Designing an antibody against a Bifidobacterium NUDIX hydrolase

The target, a NUDIX hydrolase from Bifidobacterium catulorum: MAKKQTQPTKFASLDTRDLPVVREYSAGGLIFDKDGRVAIIARHSRSGHLEWCLPKGHIEKGETPEQTAVREVHEETGILGEVITSIATIDYWFTGTAQRVHKLVHHYALRMIGGELTVEGDPDHEAEDAIWVDFDDLNDVLSYPNERRIAWLYARKHRK

The starting antibody Fv: VH: QVQLQQSGPELVRPGVSVKISCKGSGHNFTKSYIHWVRQSHVKSLEWIGVILTEDGETNYNQRFKGKATMTVDKSSSTAYLELARLTSEDSAIYYCSRQDIGKRPPTYYWGQGTTLTVSS VL: DIMLTQSPLSLPVSLGDQASISCRSSQGSPHPKLNRFLEWYLQKPGQSPKLLIYKVSNRYSGVPDRFSGSGSGTDFILKISRVEAEDLGVYYCFQRFQETLTFGGGTKLEIK

This is the structural model for those sequences.
Amino acid sequence: MAKKQTQPTKFASLDTRDLPVVREYSAGGLIFDKDGRVAIIARHSRSGHLEWCLPKGHIEKGETPEQTAVREVHEETGILGEVITSIATIDYWFTGTAQRVHKLVHHYALRMIGGELTVEGDPDHEAEDAIWVDFDDLNDVLSYPNERRIAWLYARKHRK
Amino acid sequence: QVQLQQSGPELVRPGVSVKISCKGSGHNFTKSYIHWVRQSHVKSLEWIGVILTEDGETNYNQRFKGKATMTVDKSSSTAYLELARLTSEDSAIYYCSRQDIGKRPPTYYWGQGTTLTVSS
Amino acid sequence: DIMLTQSPLSLPVSLGDQASISCRSSQGSPHPKLNRFLEWYLQKPGQSPKLLIYKVSNRYSGVPDRFSGSGSGTDFILKISRVEAEDLGVYYCFQRFQETLTFGGGTKLEIK
Repeated sequence: MAKKQTQPTKFASLDTRDLPVVREYSAGGLIFDKDGRVAIIARHSRSGHLEWCLPKGHIEKGETPEQTAVREVHEETGILGEVITSIATIDYWFTGTAQRVHKLVHHYALRMIGGELTVEGDPDHEAEDAIWVDFDDLNDVLSYPNERRIAWLYARKHRK
Repeated sequence: QVQLQQSGPELVRPGVSVKISCKGSGHNFTKSYIHWVRQSHVKSLEWIGVILTEDGETNYNQRFKGKATMTVDKSSSTAYLELARLTSEDSAIYYCSRQDIGKRPPTYYWGQGTTLTVSS
Repeated sequence: DIMLTQSPLSLPVSLGDQASISCRSSQGSPHPKLNRFLEWYLQKPGQSPKLLIYKVSNRYSGVPDRFSGSGSGTDFILKISRVEAEDLGVYYCFQRFQETLTFGGGTKLEIK
């Protein structure tokens, strides 16, 4: 256990460089229906409000990132999809109280091949709702800048 | 039948602090959000904030930052609301509300309320 | 922060009447589908609030089908098709759209 410092002249900051690193690997992406709409889900943020985001989740042992994207899209949206292409992989860091977390998220474009929109198939019940939105509305509706960037990258490569 | 039991009423003078408890039961306490809400005859229901019981992460209504502090003791399944530098405007009934994570349909429980009276 | 404005503030009724309560948010997403996390609560005298409707239109467990919710964008309505004595009390809307969650000011449903 580290000794607590009690010096009075300065606020001590948390020194996060000594925290253990945990790596989290996830996959998900843009799931398109036949009309070019994309399914998005609502989740509680860690602070308890609802944010709209792309379906994604942790890669399980023995899965490829593509297999994870198909599974997580199906679990969280009810839509059975198949991967069309990779869009981008995004990595970032955040620091918790006990650890530093390195997140790597593989994002794919998927097309719908079956299913119906529902959140009832999510075994962890992390998705509170799922809706279809037009692709062109994603920049206005996605809560996270990195996911808005995924939509932008896809548009540059594959849409006019 | 009570799923959240709150501490009893408080009668205090202005300027002091008070700590209200909300004791939960059941298997899912560590998999929930605890919301704090107050109710006065002047402003009706006001959302104070929410705490995630798993790790203590909080989101406060800006109006209550510096006034309210939410904490959780996982070992006793108890959430706490501490209110600082009380004034008569803080007189209200304070509720905790538990929202279980991962339930379909959503599952919400409310405490019975804790009446706080701040009088000179 | 979102302000939720309820109207009317007081709604006097006779038993068996239809009642309609409005909740309007000061802000909303430009995309109407995103404003889906709107709840309705009933608080009877001396009791804690109890959830009636979640996600605009879904009745909570045990809530009679005479209660219905609707709305989109910034405008939401709770309807009671035939008011019963057990329905009397104060109705609140509550939004989960944004980081700061807020209640409406309340509508008291009371006997004429």

The site spans a hairpin around His44 to Leu50, a hydrophobic patch including Trp52, Ile131 and Val141, and an acidic stretch running to Asp129. Antibody residues carry H: or L: for heavy or light chain and are numbered sequentially along each; target residues have no prefix. Every structure and binding effect here is computed by a prediction model, not measured. Each mutant is compared with its parent, the best design so far.

What do L:p.Arg96Gln, L:p.Gln98Gly, L:p.Glu99Lys and L:p.Leu101Tyr do in CDR-L3? They are predicted to boost binding greatly, and this mutant becomes the parent. L:Gln96 keeps the arginine's contact with Leu50 and adds hydrogen bonds to His44 and the Gly48 backbone. Where the old residues only grazed His49, L:Gly98 pairs backbones with Leu50 and L:Tyr101 bonds to the Gly48 backbone. L:Lys99 stays against His49. Satisfying the hairpin's exposed backbone probably helps, though the mutations share the credit.

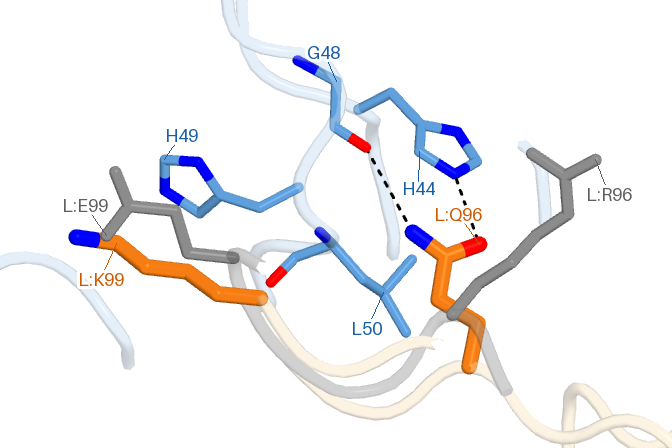
L:p.Arg96Gln and L:p.Glu99Lys near His44, Gly48, His49 and Leu50, with old side chains gray, new ones orange and target residues blue. These views use one predicted model apiece and draw its polar contacts as dashes; the text follows the consensus of the predictions, so the two can differ.

How about H:p.Tyr33His, H:p.Leu52Phe, H:p.Thr58Ile and L:p.Tyr101Trp? This mutant is predicted to bind much worse. H:His33 loses the tyrosine's hydrogen bond to the Ser45 backbone, H:Phe52 leans on Arg46 as leucine did, and H:Ile58 loses a faint touch on Ser47. L:Trp101 trades the Gly48 bond for packing, which may be a poor exchange.

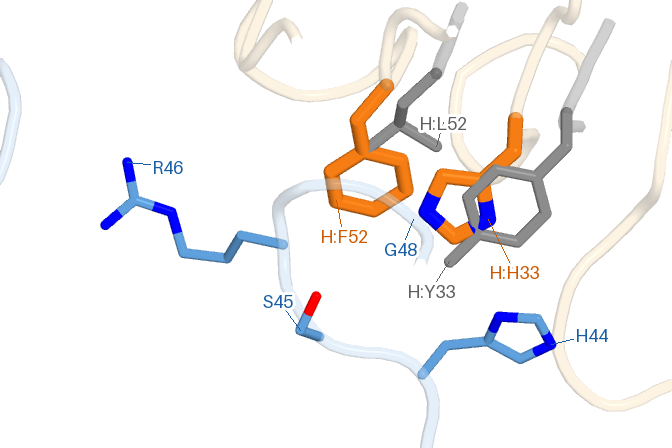
H:p.Tyr33His and H:p.Leu52Phe beside His44, Ser45, Arg46 and Gly48.

What happens with H:p.Asn59Val, L:p.Arg36Ser and L:p.Gly98Glu? Binding is far less likely, by the model, which finds no reliable pose. In the parent, L:Arg36 in CDR-L1 lies across Trp52 and Ile131 and forms a salt bridge with Asp129. Serine has neither that reach nor that charge, and glutamate may crowd the backbone pairing at L:98.

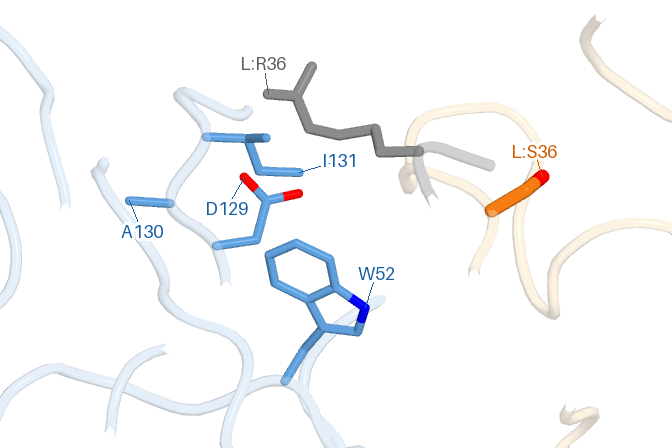
L:p.Arg36Ser near Trp52, Asp129 and Ile131.

Where do H:p.Tyr33Phe, H:p.Gly102Asn, L:p.Leu34Ser and L:p.Tyr101Val lead? They are expected to reduce affinity sharply, and the docking becomes uncertain. Serine removes the leucine that covered Trp52 and Val141, while neither phenylalanine nor valine has a hydroxyl to offer the hairpin backbone. The individual costs cannot be separated.

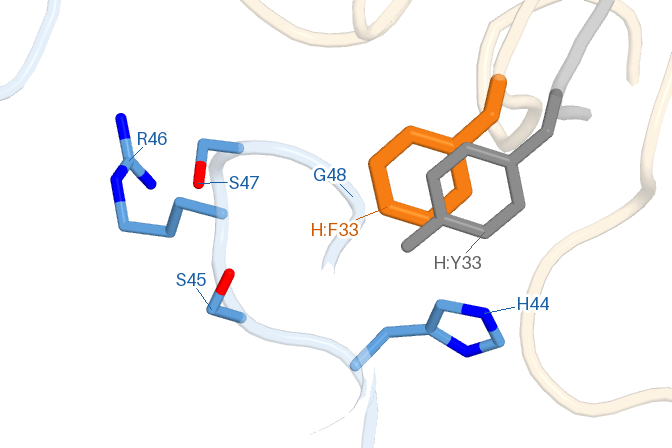
H:p.Tyr33Phe beside His44, Ser45 and Gly48.

What of H:p.Leu52Trp, H:p.Asp55Tyr, H:p.Gly102Asn and L:p.Arg36Leu? The set is predicted to diminish binding severely, leaving no trustworthy complex. It removes the charges that paired H:Asp55 with Arg46 and L:Arg36 with Asp129, and greasy replacements probably suit those partners poorly.

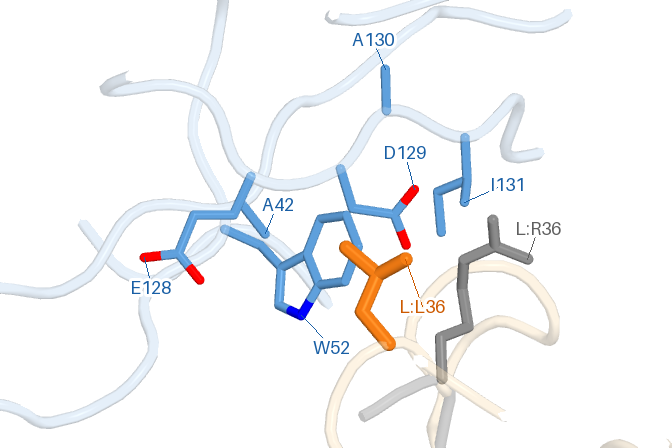
L:p.Arg36Leu, overlaid on the parent's pose, near Trp52, Asp129 and Ile131.

How do H:p.Leu52Ile, H:p.Asn59Tyr and L:p.Phe37Asp fare? The mutant is predicted to bind far worse and cannot be placed with confidence. L:Phe37 had nestled among Ala42, Leu50, Trp52, Glu128 and Asp129. Aspartate would bring negative charge to a partly hydrophobic, partly acidic surface, making it the leading suspect.

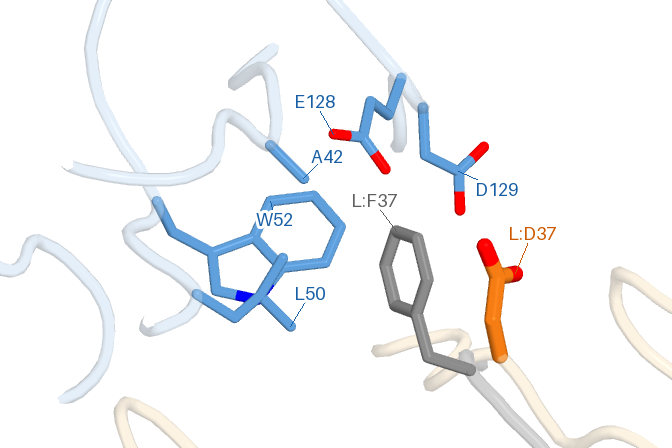
L:p.Phe37Asp, overlaid on the parent's pose, among Ala42, Leu50, Trp52, Glu128 and Asp129.

What follows from H:p.Glu57Arg, H:p.Arg104Tyr and L:p.Lys33Pro? Predicted binding falls steeply, with no convincing pose. H:Arg104 in CDR-H3 had hydrogen-bonded to His125 and the Ala127 backbone, an arrangement tyrosine is unlikely to copy. Arginine at H:57 may also repel Arg46.

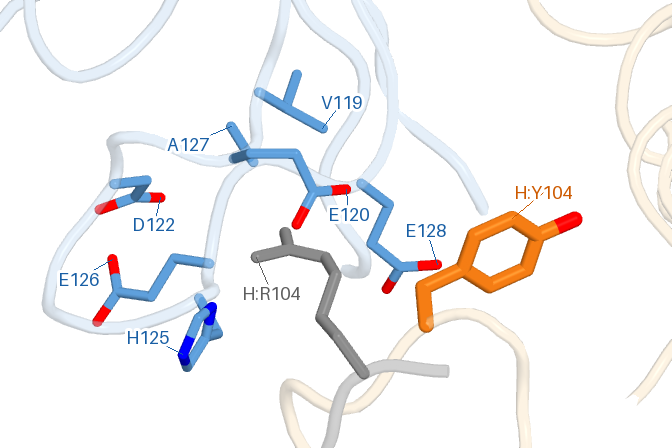
H:p.Arg104Tyr, overlaid on the parent's pose, near Val119, His125 and Ala127.

And H:p.Glu57Asn, L:p.Leu34Phe, L:p.Phe37Met and L:p.Gly98Leu? By the model, this mutant is much less likely to bind, and its position is unresolved. Both residues that packed around Trp52 remain hydrophobic, so shape may matter too. Alternatively, leucine at L:98 may obstruct the close approach to Leu50.

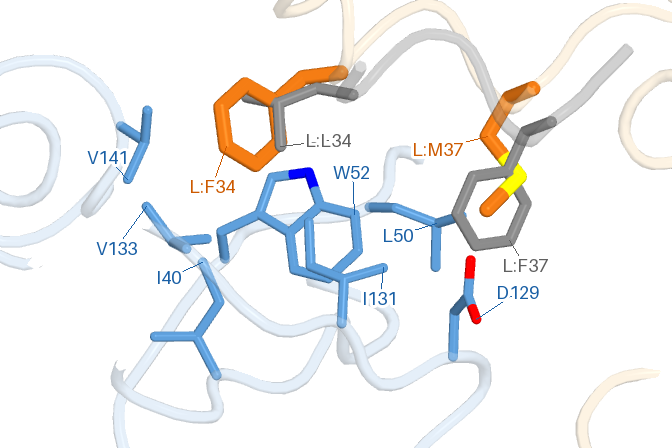
L:p.Leu34Phe and L:p.Phe37Met near Leu50, Trp52 and Val141.

What comes of H:p.Tyr33Phe, H:p.Leu52Asn and H:p.Gln99Arg? This mutant is predicted to bind better and takes over as parent. H:Phe33 still rests on His44 and Gly48, so the lost Ser45 bond appears dispensable. H:Asn52 in CDR-H2 replaces simple packing on Arg46 with a hydrogen bond to its backbone, a plausible gain. Neither residue at H:99 makes lasting contact.

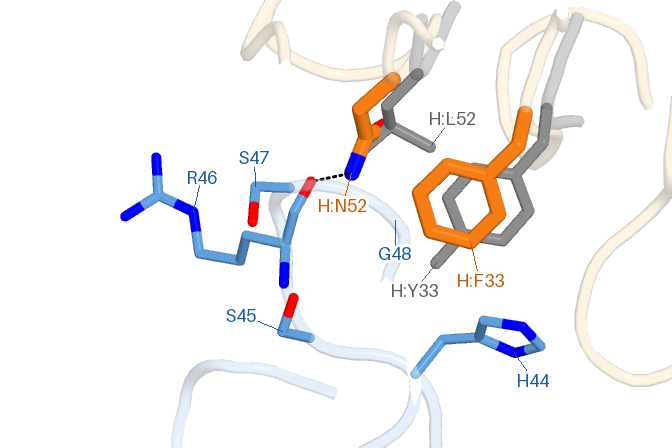
H:p.Tyr33Phe and H:p.Leu52Asn along the hairpin from His44 to Gly48.

What do H:p.Glu57Gln and L:p.Thr100Asp bring? They are expected to enhance affinity greatly, and both are carried forward. H:Gln57 lies against Arg46 and Ser47 just as glutamate did, and L:100 has no stable contact before or after. L:Gln96 regains a His44 hydrogen bond lost in the previous step, but the contacts do not explain so large a gain.

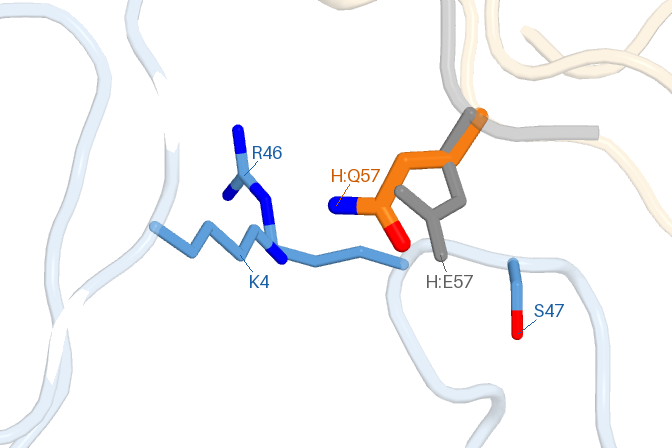
H:p.Glu57Gln with Lys4, Arg46 and Ser47.

How does the design respond to H:p.Phe33Gln, H:p.Asn52Thr, H:p.Asp55Leu and L:p.Leu34Gly? It is predicted to bind much worse. H:Thr52 preserves the Arg46 backbone bond, but H:Gln33 only skims the hairpin, H:Leu55 forfeits the Arg46 salt bridge, and L:Gly34 leaves Val141 and scarcely reaches Trp52. These losses probably add up.

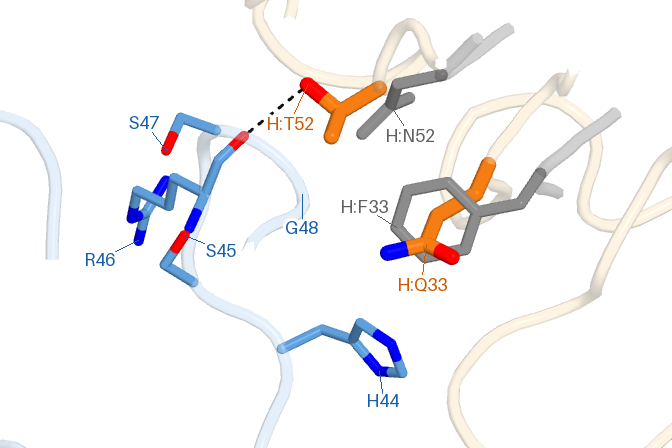
H:p.Phe33Gln and H:p.Asn52Thr near His44, Arg46, Ser47 and Gly48.

What about H:p.Phe33Tyr, H:p.Asn52Ser and H:p.Gly102Asp? Together they are predicted to diminish binding greatly. Tyrosine recovers the Ser45 bond, but H:Ser52 loses its bond to the Arg46 backbone, and H:Asp102 loses the one glycine's backbone made to His125. The salt bridge between H:Glu54 and Arg46 also disappears, suggesting a looser hold on that arginine.

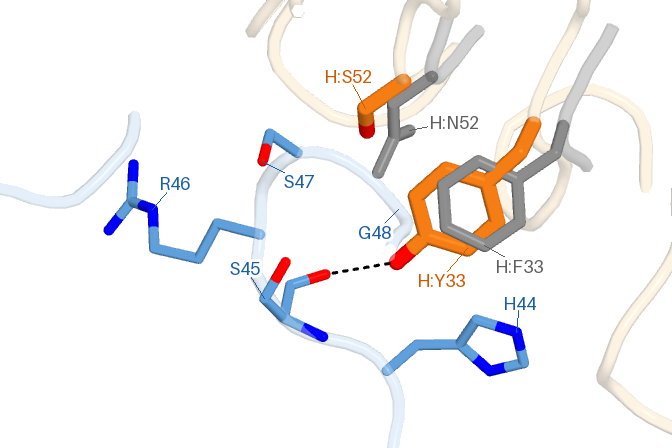
H:p.Phe33Tyr and H:p.Asn52Ser beside His44, Ser45, Arg46 and Gly48.

What is the effect of L:p.Leu34Pro and L:p.Gln96Gly? The model makes binding far less likely. L:Pro34 keeps the hydrophobic contacts, adds Ile131 and bonds to Trp52 through its backbone, but L:Gly96 cannot hydrogen-bond to His44 as glutamine did. That loss may be responsible, or proline may reshape CDR-L1, since L:His31 slips off Asp137 and Val141.

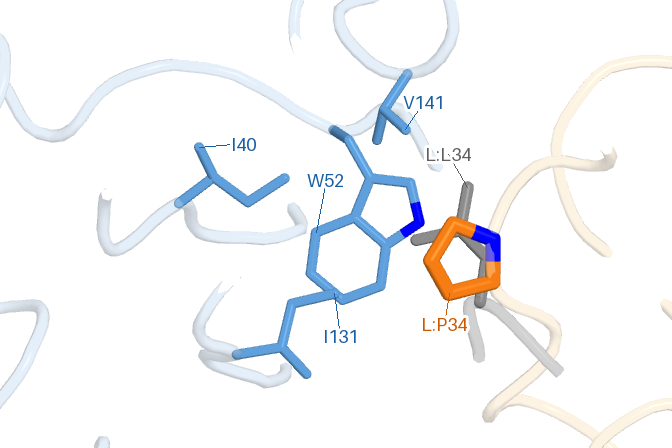
L:p.Leu34Pro near Ile40, Trp52, Ile131 and Val141.

What results from H:p.Thr58Gln, L:p.Phe37Tyr, L:p.Gln96Phe and L:p.Tyr101Gln? These are expected to reduce affinity substantially. H:58 still only brushes Ser47, and L:Tyr37 gains a hydrogen bond to Glu128. However, L:Phe96 meets His44 without bonding and L:Gln101 loses the Gly48 bond, which probably outweighs that gain.

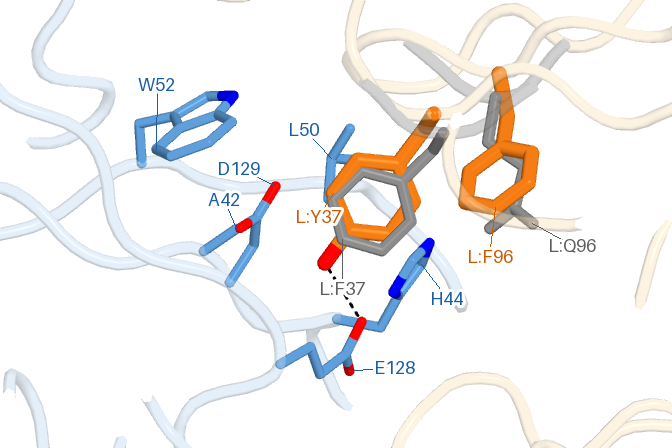
L:p.Phe37Tyr and L:p.Gln96Phe near His44, Leu50, Glu128 and Asp129.

The best design is the mutant that introduced H:Gln57 and L:Asp100. It keeps the four initial CDR-L3 mutations plus H:Phe33, H:Asn52 and H:Arg99, and is predicted to bind far better than the starting antibody.

Its sequence: VH: QVQLQQSGPELVRPGVSVKISCKGSGHNFTKSFIHWVRQSHVKSLEWIGVINTEDGQTNYNQRFKGKATMTVDKSSSTAYLELARLTSEDSAIYYCSRRDIGKRPPTYYWGQGTTLTVSS VL: DIMLTQSPLSLPVSLGDQASISCRSSQGSPHPKLNRFLEWYLQKPGQSPKLLIYKVSNRYSGVPDRFSGSGSGTDFILKISRVEAEDLGVYYCFQQFGKDYTFGGGTKLEIK

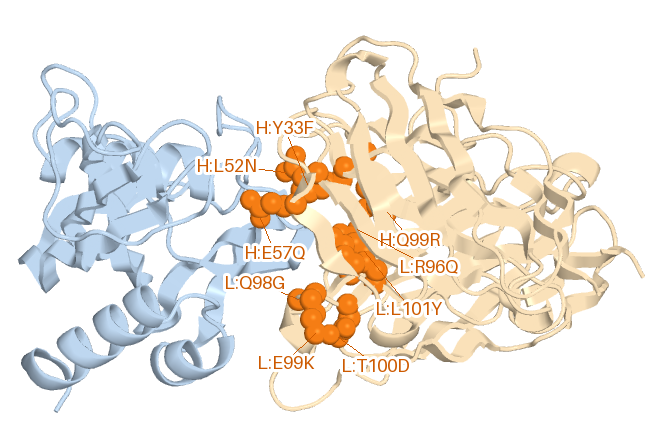
The final complex, with the target pale blue, the antibody pale orange and side chains that differ from the start as orange spheres.

Because mutations always came in groups, preferences at single positions are inferences. At the hairpin, the predictions favor hydrogen-bond partners: glutamine at L:96 for His44, glycine at L:98 for backbone pairing with Leu50, tyrosine at L:101 for Gly48 and asparagine at H:52 for Arg46. They also favor phenylalanine at H:33, acids at H:54 and H:55 facing Arg46, and neutral glutamine at H:57.

Across the rest of the site, they favor L:Leu34 and L:Phe37 on the hydrophobic patch, positive L:Arg36 and L:Lys55 against Asp129, and H:Gly102 and H:Arg104 beside His125. They argue against adding side chains to those glycines, shrinking the hydrophobic residues or putting an acid among them, and trading salt bridges or CDR-L3 hydrogen bonds for packing alone.